Target, a DUF3846 domain-containing protein from Microbacteriaceae: MVTGIVIPHDITKALQKVEFQNLADYQAAVGGYIETIQLDDHPLLIVANEEGKIGRLPLNERATCLWWLLNPAGLGGDELVGDVVLLGPIKRGEITSAPEKIVALILESKRFQVQVRLSQEFDTWVPIGKLVDDFFEATLRALRLMEVWSPPGDVNVVASE

Starting design, a 63-residue minibinder: MYSFFYDDGKPSDDAVLIVLEELLERLGGEYEDEVERILSIADSGDEEELIEAFAEFFDKFLA

In silico complex, binder last:
């Protein structure tokens, strides 16, 4: 059993924690054959429909924004379409569960704070803006900061409650 | 890495101001009126008022 988060493209549908047993379960969640995107700096894997753009699946705004937050070099570039699954990194040829702390951050937290630091060497996280109730609103605020807060600076989203 | 930046797991006011001033500098000249207002608060020497002014500015900027 592998635990992941389904991010529906339809913004009226809530994110869901789902247990997956096999490849067919991943394929059903995205509506076709899968492609995987490994996030080098995070213990996460994105799974999407490999033919989603050819099939003209709708834009997944939430999954795209999260992807850009976790991969700032790609900000404003490629997009994710259709329903998307967030999972853990591939280890020894097997997809792993999304880390419990990240699942709790995204699905169980009530308040979110955007923060920045100057660099890894000046590792002081400073809150920017007010607390917000929605993870994806916080993600959008973080992305807006990334337009002016380039490397070596970092932007992060953390839970307050 | 300096220990005064990590007192009790929360940043000091000095460390916060260093990061906020750098962020303001990166915004550039298109926000000159807000920058001048915030800098006048800095001249008063009230760090809490300054941090709050930064928070209010960035909340509007991010909205």
């Amino acid at each position: 059993m592998v635990t992941g988060i389904v991010i529906p493209h339809d913004i009226t549908k809530a994110l869901q924690k789902v247990e997956f047993q096999n490849l067919a379960d991943y394929q059903a969640a995205v509506g076709g054959y899968i492609e995987t995107i490994q996030l080098d700096d995070h213990p996460l894997l994105i799974v999407a429909n490999e033919e989603g753009k050819i099939g003209r699946l709708p834009l997944n705004e939430r999954a795209t924004c999260l992807w850009w937050l976790l991969n700032p070099a790609g900000l404003g570039g490629d997009e994710l379409v259709g329903d998307v699954v967030l999972l853990g990194p591939i280890k020894r040829g097997e997809i792993t569960s999304a880390p419990e702390k990240i699942v709790a951050l995204i699905l169980e937290s009530k308040r979110f704070q955007v923060q920045v630091r100057l660099s890894q060497e000046f590792d002081t996280w400073v809150p920017i803006g007010k607390l917000v109730d929605d993870f994806f609103e916080a993600t959008l605020r973080a992305l807006r900061l990334m337009e002016v807060w380039s490397p070596p600076g970092d932007v992060n989203v953390v839970a307050s409650e | 890495m300096y220990s005064f930046f990590y007192d009790d797991g929360k940043p000091s006011d000095d460390a916060v101001l260093i990061v906020l001033e750098e962020l303001l500098e990166r915004l550039g000249g298109e926000y000159e009126d807000e920058v001048e207002r915030i800098l006048s608060i800095a001249d008063s020497g009230d760090e809490e008022e300054l941090i709050e002014a930064f928070a209010e500015f960035f909340d509007k900027f991010l909205a």

The starting design rests its first and third helices on a largely hydrophobic site. The first helix meets the target's Phe122, Val126 and Trp149, both helices reach Ile128 and Leu145, and the third approaches the basic Lys130, Arg141 and Arg144. All structures and binding changes here are computed, and none is measured in the lab. Each variant is compared with the parent, the best design up to that point.

## Variant 1

Problem: What does Y6A+L20F do, altering the binder's N-terminal loop and first helix?

Solution: Predicted binding is greatly improved, and this becomes the parent. Leu20 touched the target's Val126, while the larger Phe20 also reaches Ile128, plausibly covering more hydrophobic surface. Neither Tyr6 nor Ala6 makes steady contact. The pose also shifts, bringing the binder's N-terminus against target Val158 and Ala159, so Phe20 cannot take sole credit.

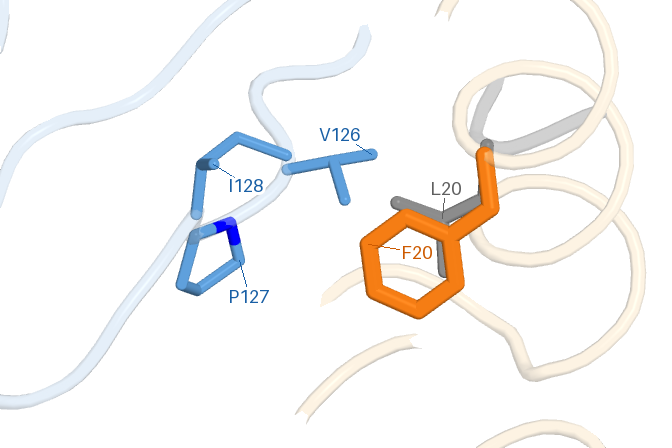
L20F beside target Val126, Pro127 and Ile128, with the old side chain gray, the new one orange and target residues blue. Dashes in these pictures mark polar contacts in a single prediction; some don't hold up in repeat predictions, and the text doesn't count them.

## Variant 2

Problem: How does F20M+E22F fare, with both substitutions in the first helix?

Solution: It ranks far worse. The parent's Phe20 covers target Val126 and Ile128, and its Glu22 lies against Leu118 and Trp149. The model cannot place the variant reliably, so no new contacts explain the loss.

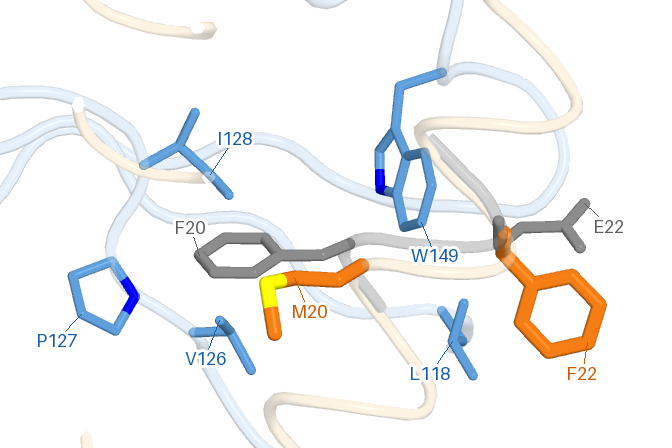
F20M and E22F with target Leu118, Val126, Ile128 and Trp149.

## Variant 3

Problem: What follows from Y2L+S3G, which shrinks two N-terminal side chains?

Solution: The pair is predicted to boost binding and is carried forward. Tyr2 lay on target Ala104 and Leu105, whereas Leu2 settles among the hydrophobic Leu69, Leu70 and Phe135. Ser3 leaned on target Val158, whereas Gly3 hydrogen-bonds through its backbone to Asn156 and Val157. Glycine's flexibility may help the loop follow this strand.

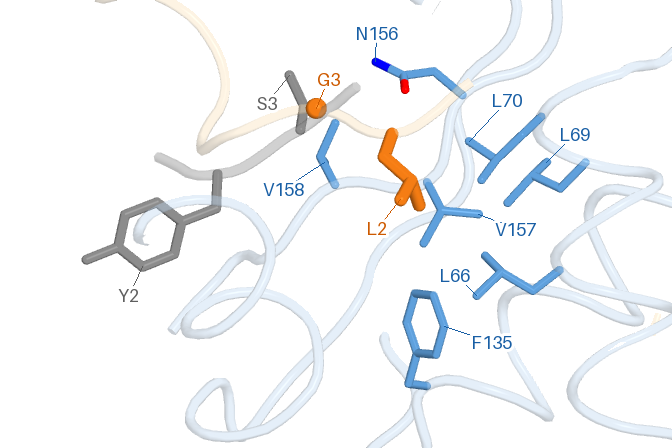
Y2L and S3G near target Leu69, Leu70, Phe135 and Val157, with the old binder overlaid on the new pose.

## Variant 4

Problem: Consider G3R+E22D, lengthening a loop side chain and shortening a helical one. What happens?

Solution: Predicted binding is reduced. Arg3 reaches target Gln115, Trp125, Asn156 and Val158 but gives up glycine's backbone hydrogen bonds. Asp22 keeps target Leu118 and loses Trp149, and binder Arg26 loses its bond to that tryptophan's backbone. Either substitution could be responsible.

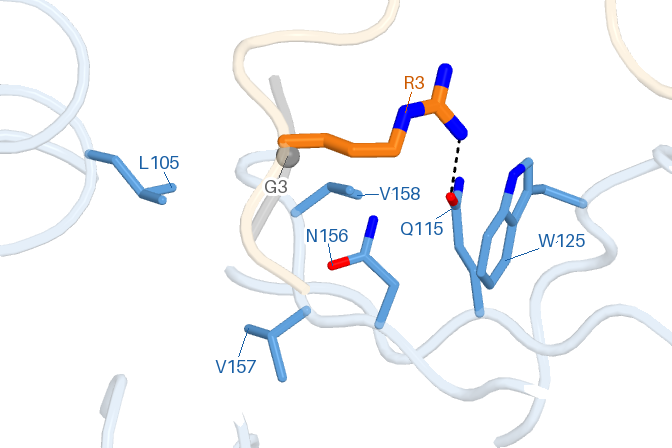
G3R with target Gln115, Trp125, Asn156 and Val158.

## Variant 5

Problem: What is the effect of M1S+F20Q+I51V, spread over the N-terminus and the first and third helices?

Solution: This variant is much less likely to bind, by the model, which finds no dependable pose. The parent's Met1 rests on target Trp125 and Asn156, and its Phe20 on Val126 and Ile128, while Ile51 has no lasting contact. Making the first two polar may remove useful hydrophobic packing.

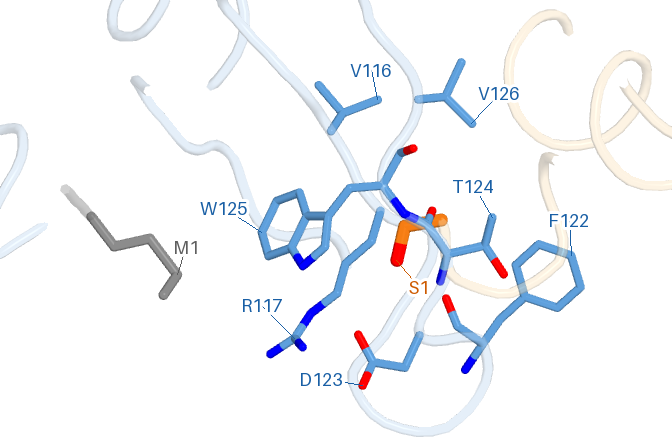
M1S near target Arg117 and Trp125, with the variant overlaid on the parent's pose.

## Variant 6

Problem: R26M+F58A removes a charge from the first helix and a ring from the third. How does it rank?

Solution: It ranks worse. Met26 lies on target Val148 and Trp149 but cannot reproduce arginine's hydrogen bond to the Trp149 backbone. Ala58 still touches target Ile128, with much less surface to offer. Binder Phe20 also leaves Val126 and Leu23 leaves Ile128, suggesting looser packing.

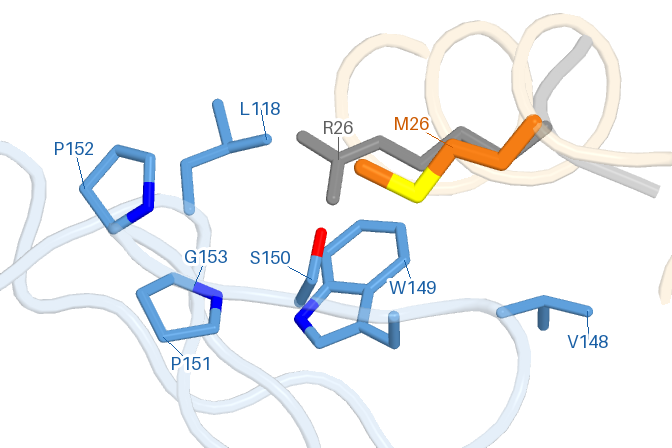
R26M with target Val148, Trp149 and Ser150.

## Variant 7

Problem: What comes of L2N+G9R+A63D, adding polar groups at both ends of the binder?

Solution: Predicted binding is improved, giving a new parent. Asn2 gives up leucine's contacts with target Leu70 and Phe135, but hydrogen-bonds to the Leu69 and Val155 backbones and, through its own backbone, to His42. Arg9 forms a salt bridge with target Asp123, where glycine had no steady partner. Asp63 pairs with target Arg141, which alanine only grazed. All three suit their surroundings, though their contributions cannot be separated.

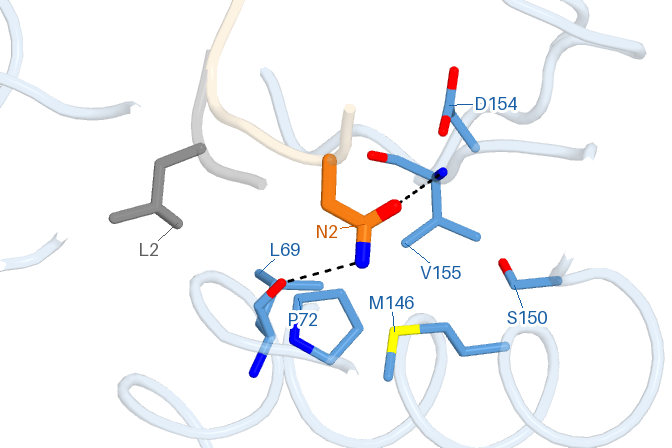
L2N near target Leu69 and Val155, with the old binder overlaid on the new pose.

## Variant 8

Problem: How does the N-terminal loop respond to F4K+D8G?

Solution: Predicted binding is sharply reduced. The parent's Phe4 fills a target pocket of Leu66, Leu69, Leu70, Leu105, Phe135 and Val157. Lys4 merely brushes Val158, probably because burying a charge there is costly, and binder Met1 moves toward the vacancy. Position 8 has no steady contact in either design.

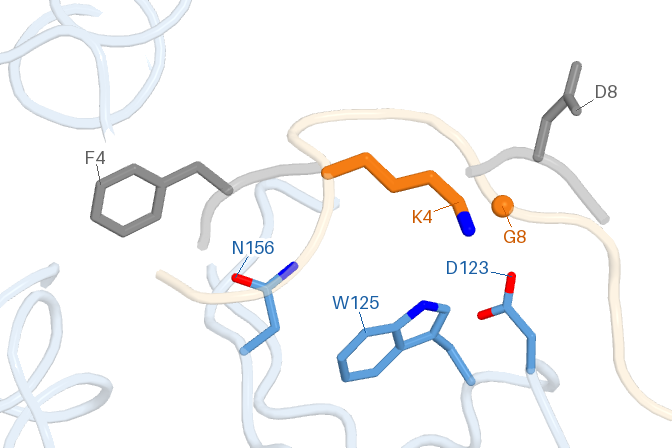
F4K and D8G with target Asp123, Trp125 and Asn156, the old binder overlaid on the new pose.

## Variant 9

Problem: F58L+F61N replaces two rings in the third helix. With what result?

Solution: The variant ranks far worse. Leu58 scarcely reaches target Ile128, on which Phe58 rested. Asn61 lacks the backbone hydrogen bond that Phe61 made to target Arg144, and binder Leu62 loses Arg141. The rings may help seat this helix.

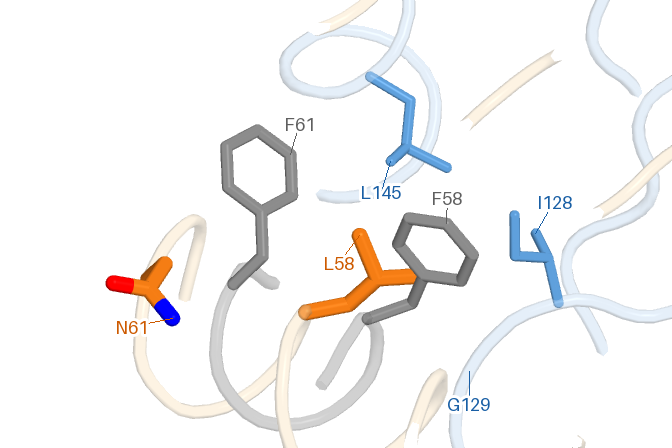
F58L and F61N with target Ile128, Gly129 and Leu145.

## Variant 10

Problem: What does N2P+L27Q+F61L do across the N-terminal loop and the first and third helices?

Solution: It is predicted to diminish binding greatly. Pro2, which has no hydrogen-bond donor, loses all of asparagine's contacts. Gln27 only skims target Val148, where leucine packed, and Leu61 loses the backbone bond to target Arg144. With all three sites weakened, no single cause stands out.

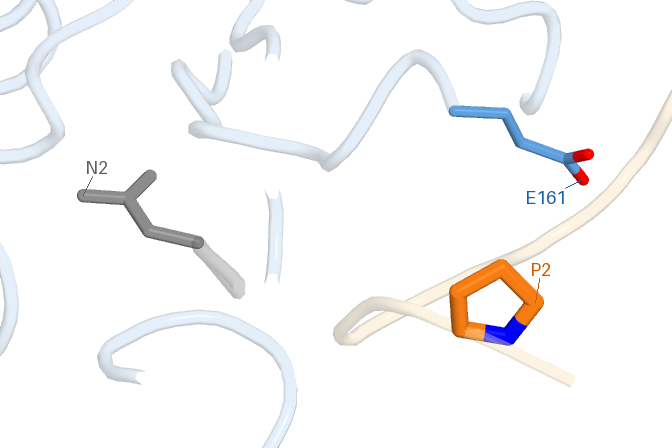
N2P near target Glu161, with the old binder overlaid on the new pose.

## Variant 11

Problem: How does N2I+E22R+D63E compare, changing both termini and a charge in the first helix?

Solution: It is less likely to bind, by the model. Ile2 trades asparagine's hydrogen bonds for packing against target His42, Leu69, Leu70 and Met146. Arg22 keeps glutamate's contacts with target Leu118 and Trp149. Glu63 retains its charge but loses the salt bridge to target Arg141, suggesting that length matters there.

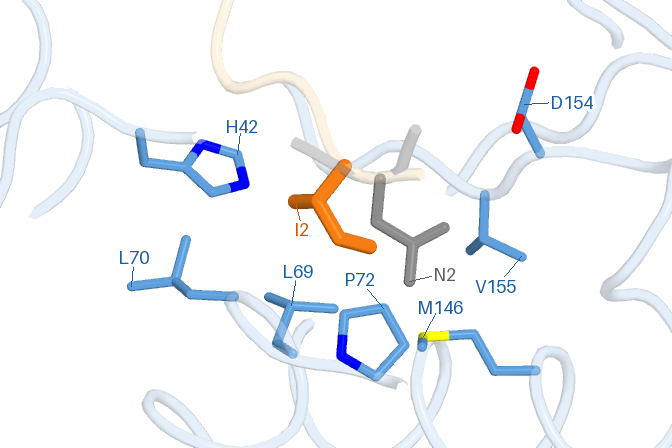
N2I with target His42, Leu69, Leu70 and Met146.

## Variant 12

Problem: What happens with M1K+P11Y, two loop substitutions before the first helix?

Solution: Predicted binding drops steeply. Met1 lay against target Asp41 and His42. Lys1 loses His42 but adds a hydrogen bond to the Asp41 backbone. Tyr11 touches target Pro127, whereas Pro11 touched Val126. Binder Phe4 loses Leu69 and Asp7 loses Trp125, hinting at a displaced loop, though these changes hardly explain so large a fall.

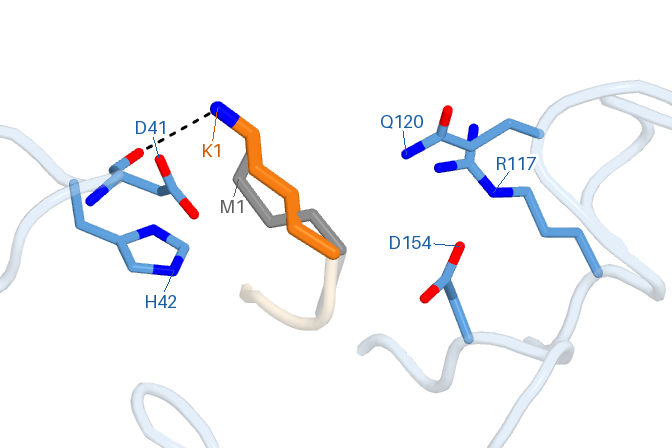
M1K with target Asp41, His42 and Asp154.

## Variant 13

Problem: F5V+F58W shrinks a ring position in the loop and enlarges one in the third helix. How does it fare?

Solution: It ranks far worse. Val5 keeps the backbone bond to target Asn156 but loses phenylalanine's packing on Trp125 and Asn156. Trp58 still meets target Ile128, yet binder Leu23 loses Leu145 and Arg26 its bond to Trp149. The larger ring may be nudging the first helix.

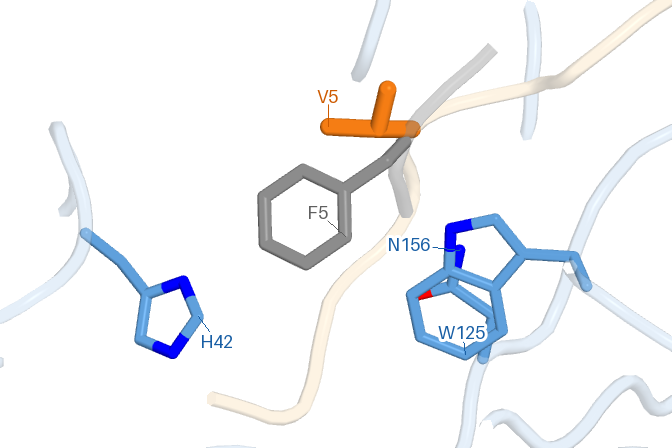
F5V with target His42, Trp125 and Asn156.

## Variant 14

Problem: What is the effect of F20M+R26K, which preserves hydrophobicity and charge in the first helix?

Solution: Predicted binding is reduced. Met20 keeps target Val126 and Ile128, though perhaps less snugly than a ring. Lys26 keeps target Val148 and Trp149 but, like Met26 earlier, lacks the hydrogen bond to the Trp149 backbone. Arginine's reach may matter beyond its charge.

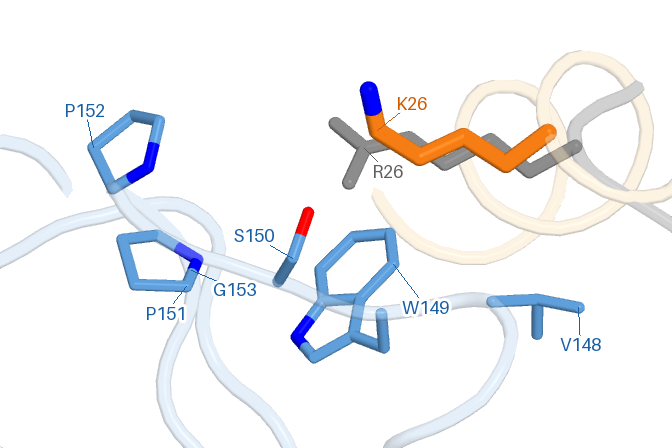
R26K with target Val148, Trp149 and Ser150.

## Variant 15

Problem: Where does N2V+R9H+F20W rank, with two loop substitutions and a larger helical ring?

Solution: It ranks worse than the parent. Val2 loses asparagine's hydrogen bonds and only grazes target Asn156. His9, shorter and mostly uncharged, loses the salt bridge to target Asp123. Trp20 keeps target Val126 and bonds to the Pro127 backbone but leaves Ile128. That new bond apparently cannot offset the losses.

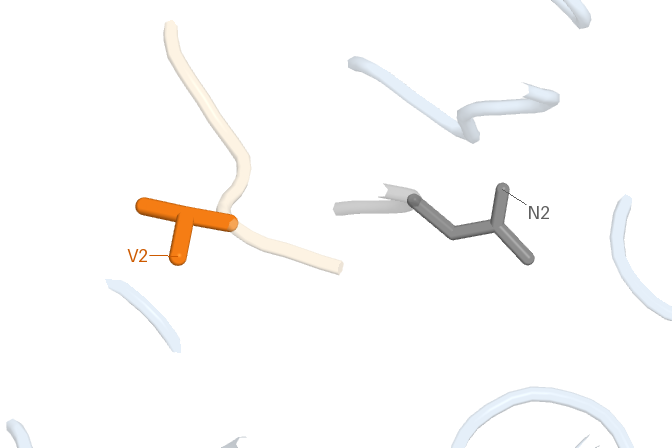
N2V with the old binder overlaid on the new pose and no target residue close enough to draw.

## Variant 16

Problem: What follows from M1E+F4H+D59L, in the N-terminal loop and third helix?

Solution: Binding is predicted to be greatly diminished, and no trustworthy pose emerges. In the parent, Met1 adjoins the target's acidic Asp41, Phe4 fills the hydrophobic pocket, and Asp59 bonds to the target's Lys130 backbone. Glutamate might be repelled, histidine may be too polar, and leucine's side chain cannot hydrogen-bond.

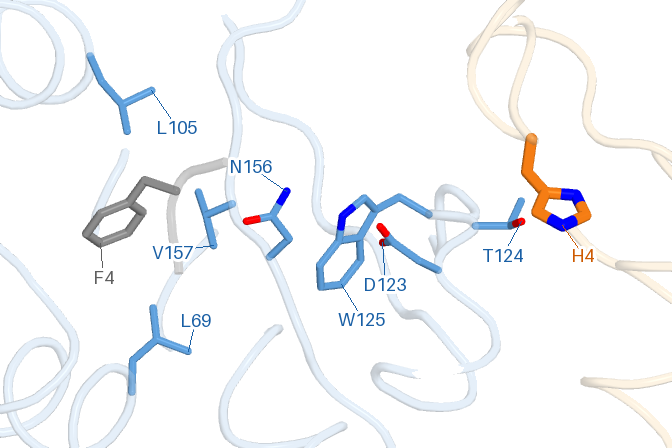
F4H near target Leu69, Leu105 and Val157, with the variant overlaid on the parent's pose.

## Variant 17

Problem: What does N2R+F4I do to the N-terminal loop?

Solution: The variant is less likely to bind, by the model. Arg2 loses asparagine's hydrogen bonds and sits near the like-charged target Arg117. Ile4 keeps target Leu70, Leu105 and Phe135 but misses Leu66, Leu69 and Val157, apparently filling only part of the pocket.

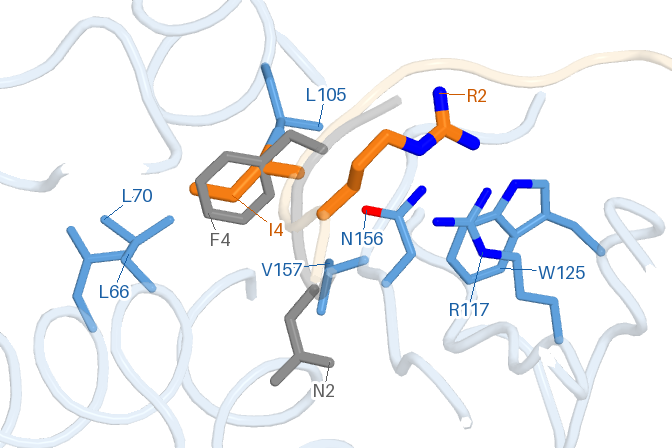
N2R and F4I with target Leu70, Leu105, Arg117 and Val157.

## The overall best

Variant 7 ranks far better than the start and has a confidently predicted interface. It carries Y2N+S3G+Y6A+G9R+L20F+A63D.

Final design: MNGFFADDRKPSDDAVLIVFEELLERLGGEYEDEVERILSIADSGDEEELIEAFAEFFDKFLD

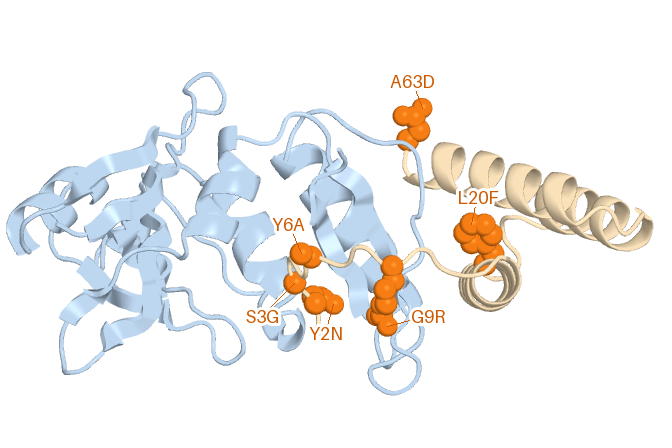
The final complex, target pale blue and binder pale orange, with side chains that differ from the start as orange spheres.

## What the target wants

Every variant combines substitutions, so preferences at single positions are inferences. The predictions favor a binder whose N-terminal loop follows the target's Val155 to Val157 strand, with Met1 at the tip, Asn2 supplying hydrogen bonds and Gly3 pairing through its backbone. Phe4 fills the pocket around target Leu70, Leu105 and Phe135, and Phe5 lies on Trp125.

In the helices, they favor binder Phe20 over target Val126 and Ile128, Phe58 against Ile128, Phe61 beside Arg144, and leucines at 23, 27 and 62 on the adjoining hydrophobic surface. Around the rim, binder Glu22 and Arg26 meet target Trp149, Asp59 meets Lys130, and Arg9 and Asp63 pair with Asp123 and Arg141.

The predictions argue against polar or charged side chains at binder position 4, proline or arginine at 2, and resizing the rings at 5, 20 and 58. Even swaps that preserve charge, such as R26K and D63E, lose modelled bonds, so reach appears to matter alongside chemistry.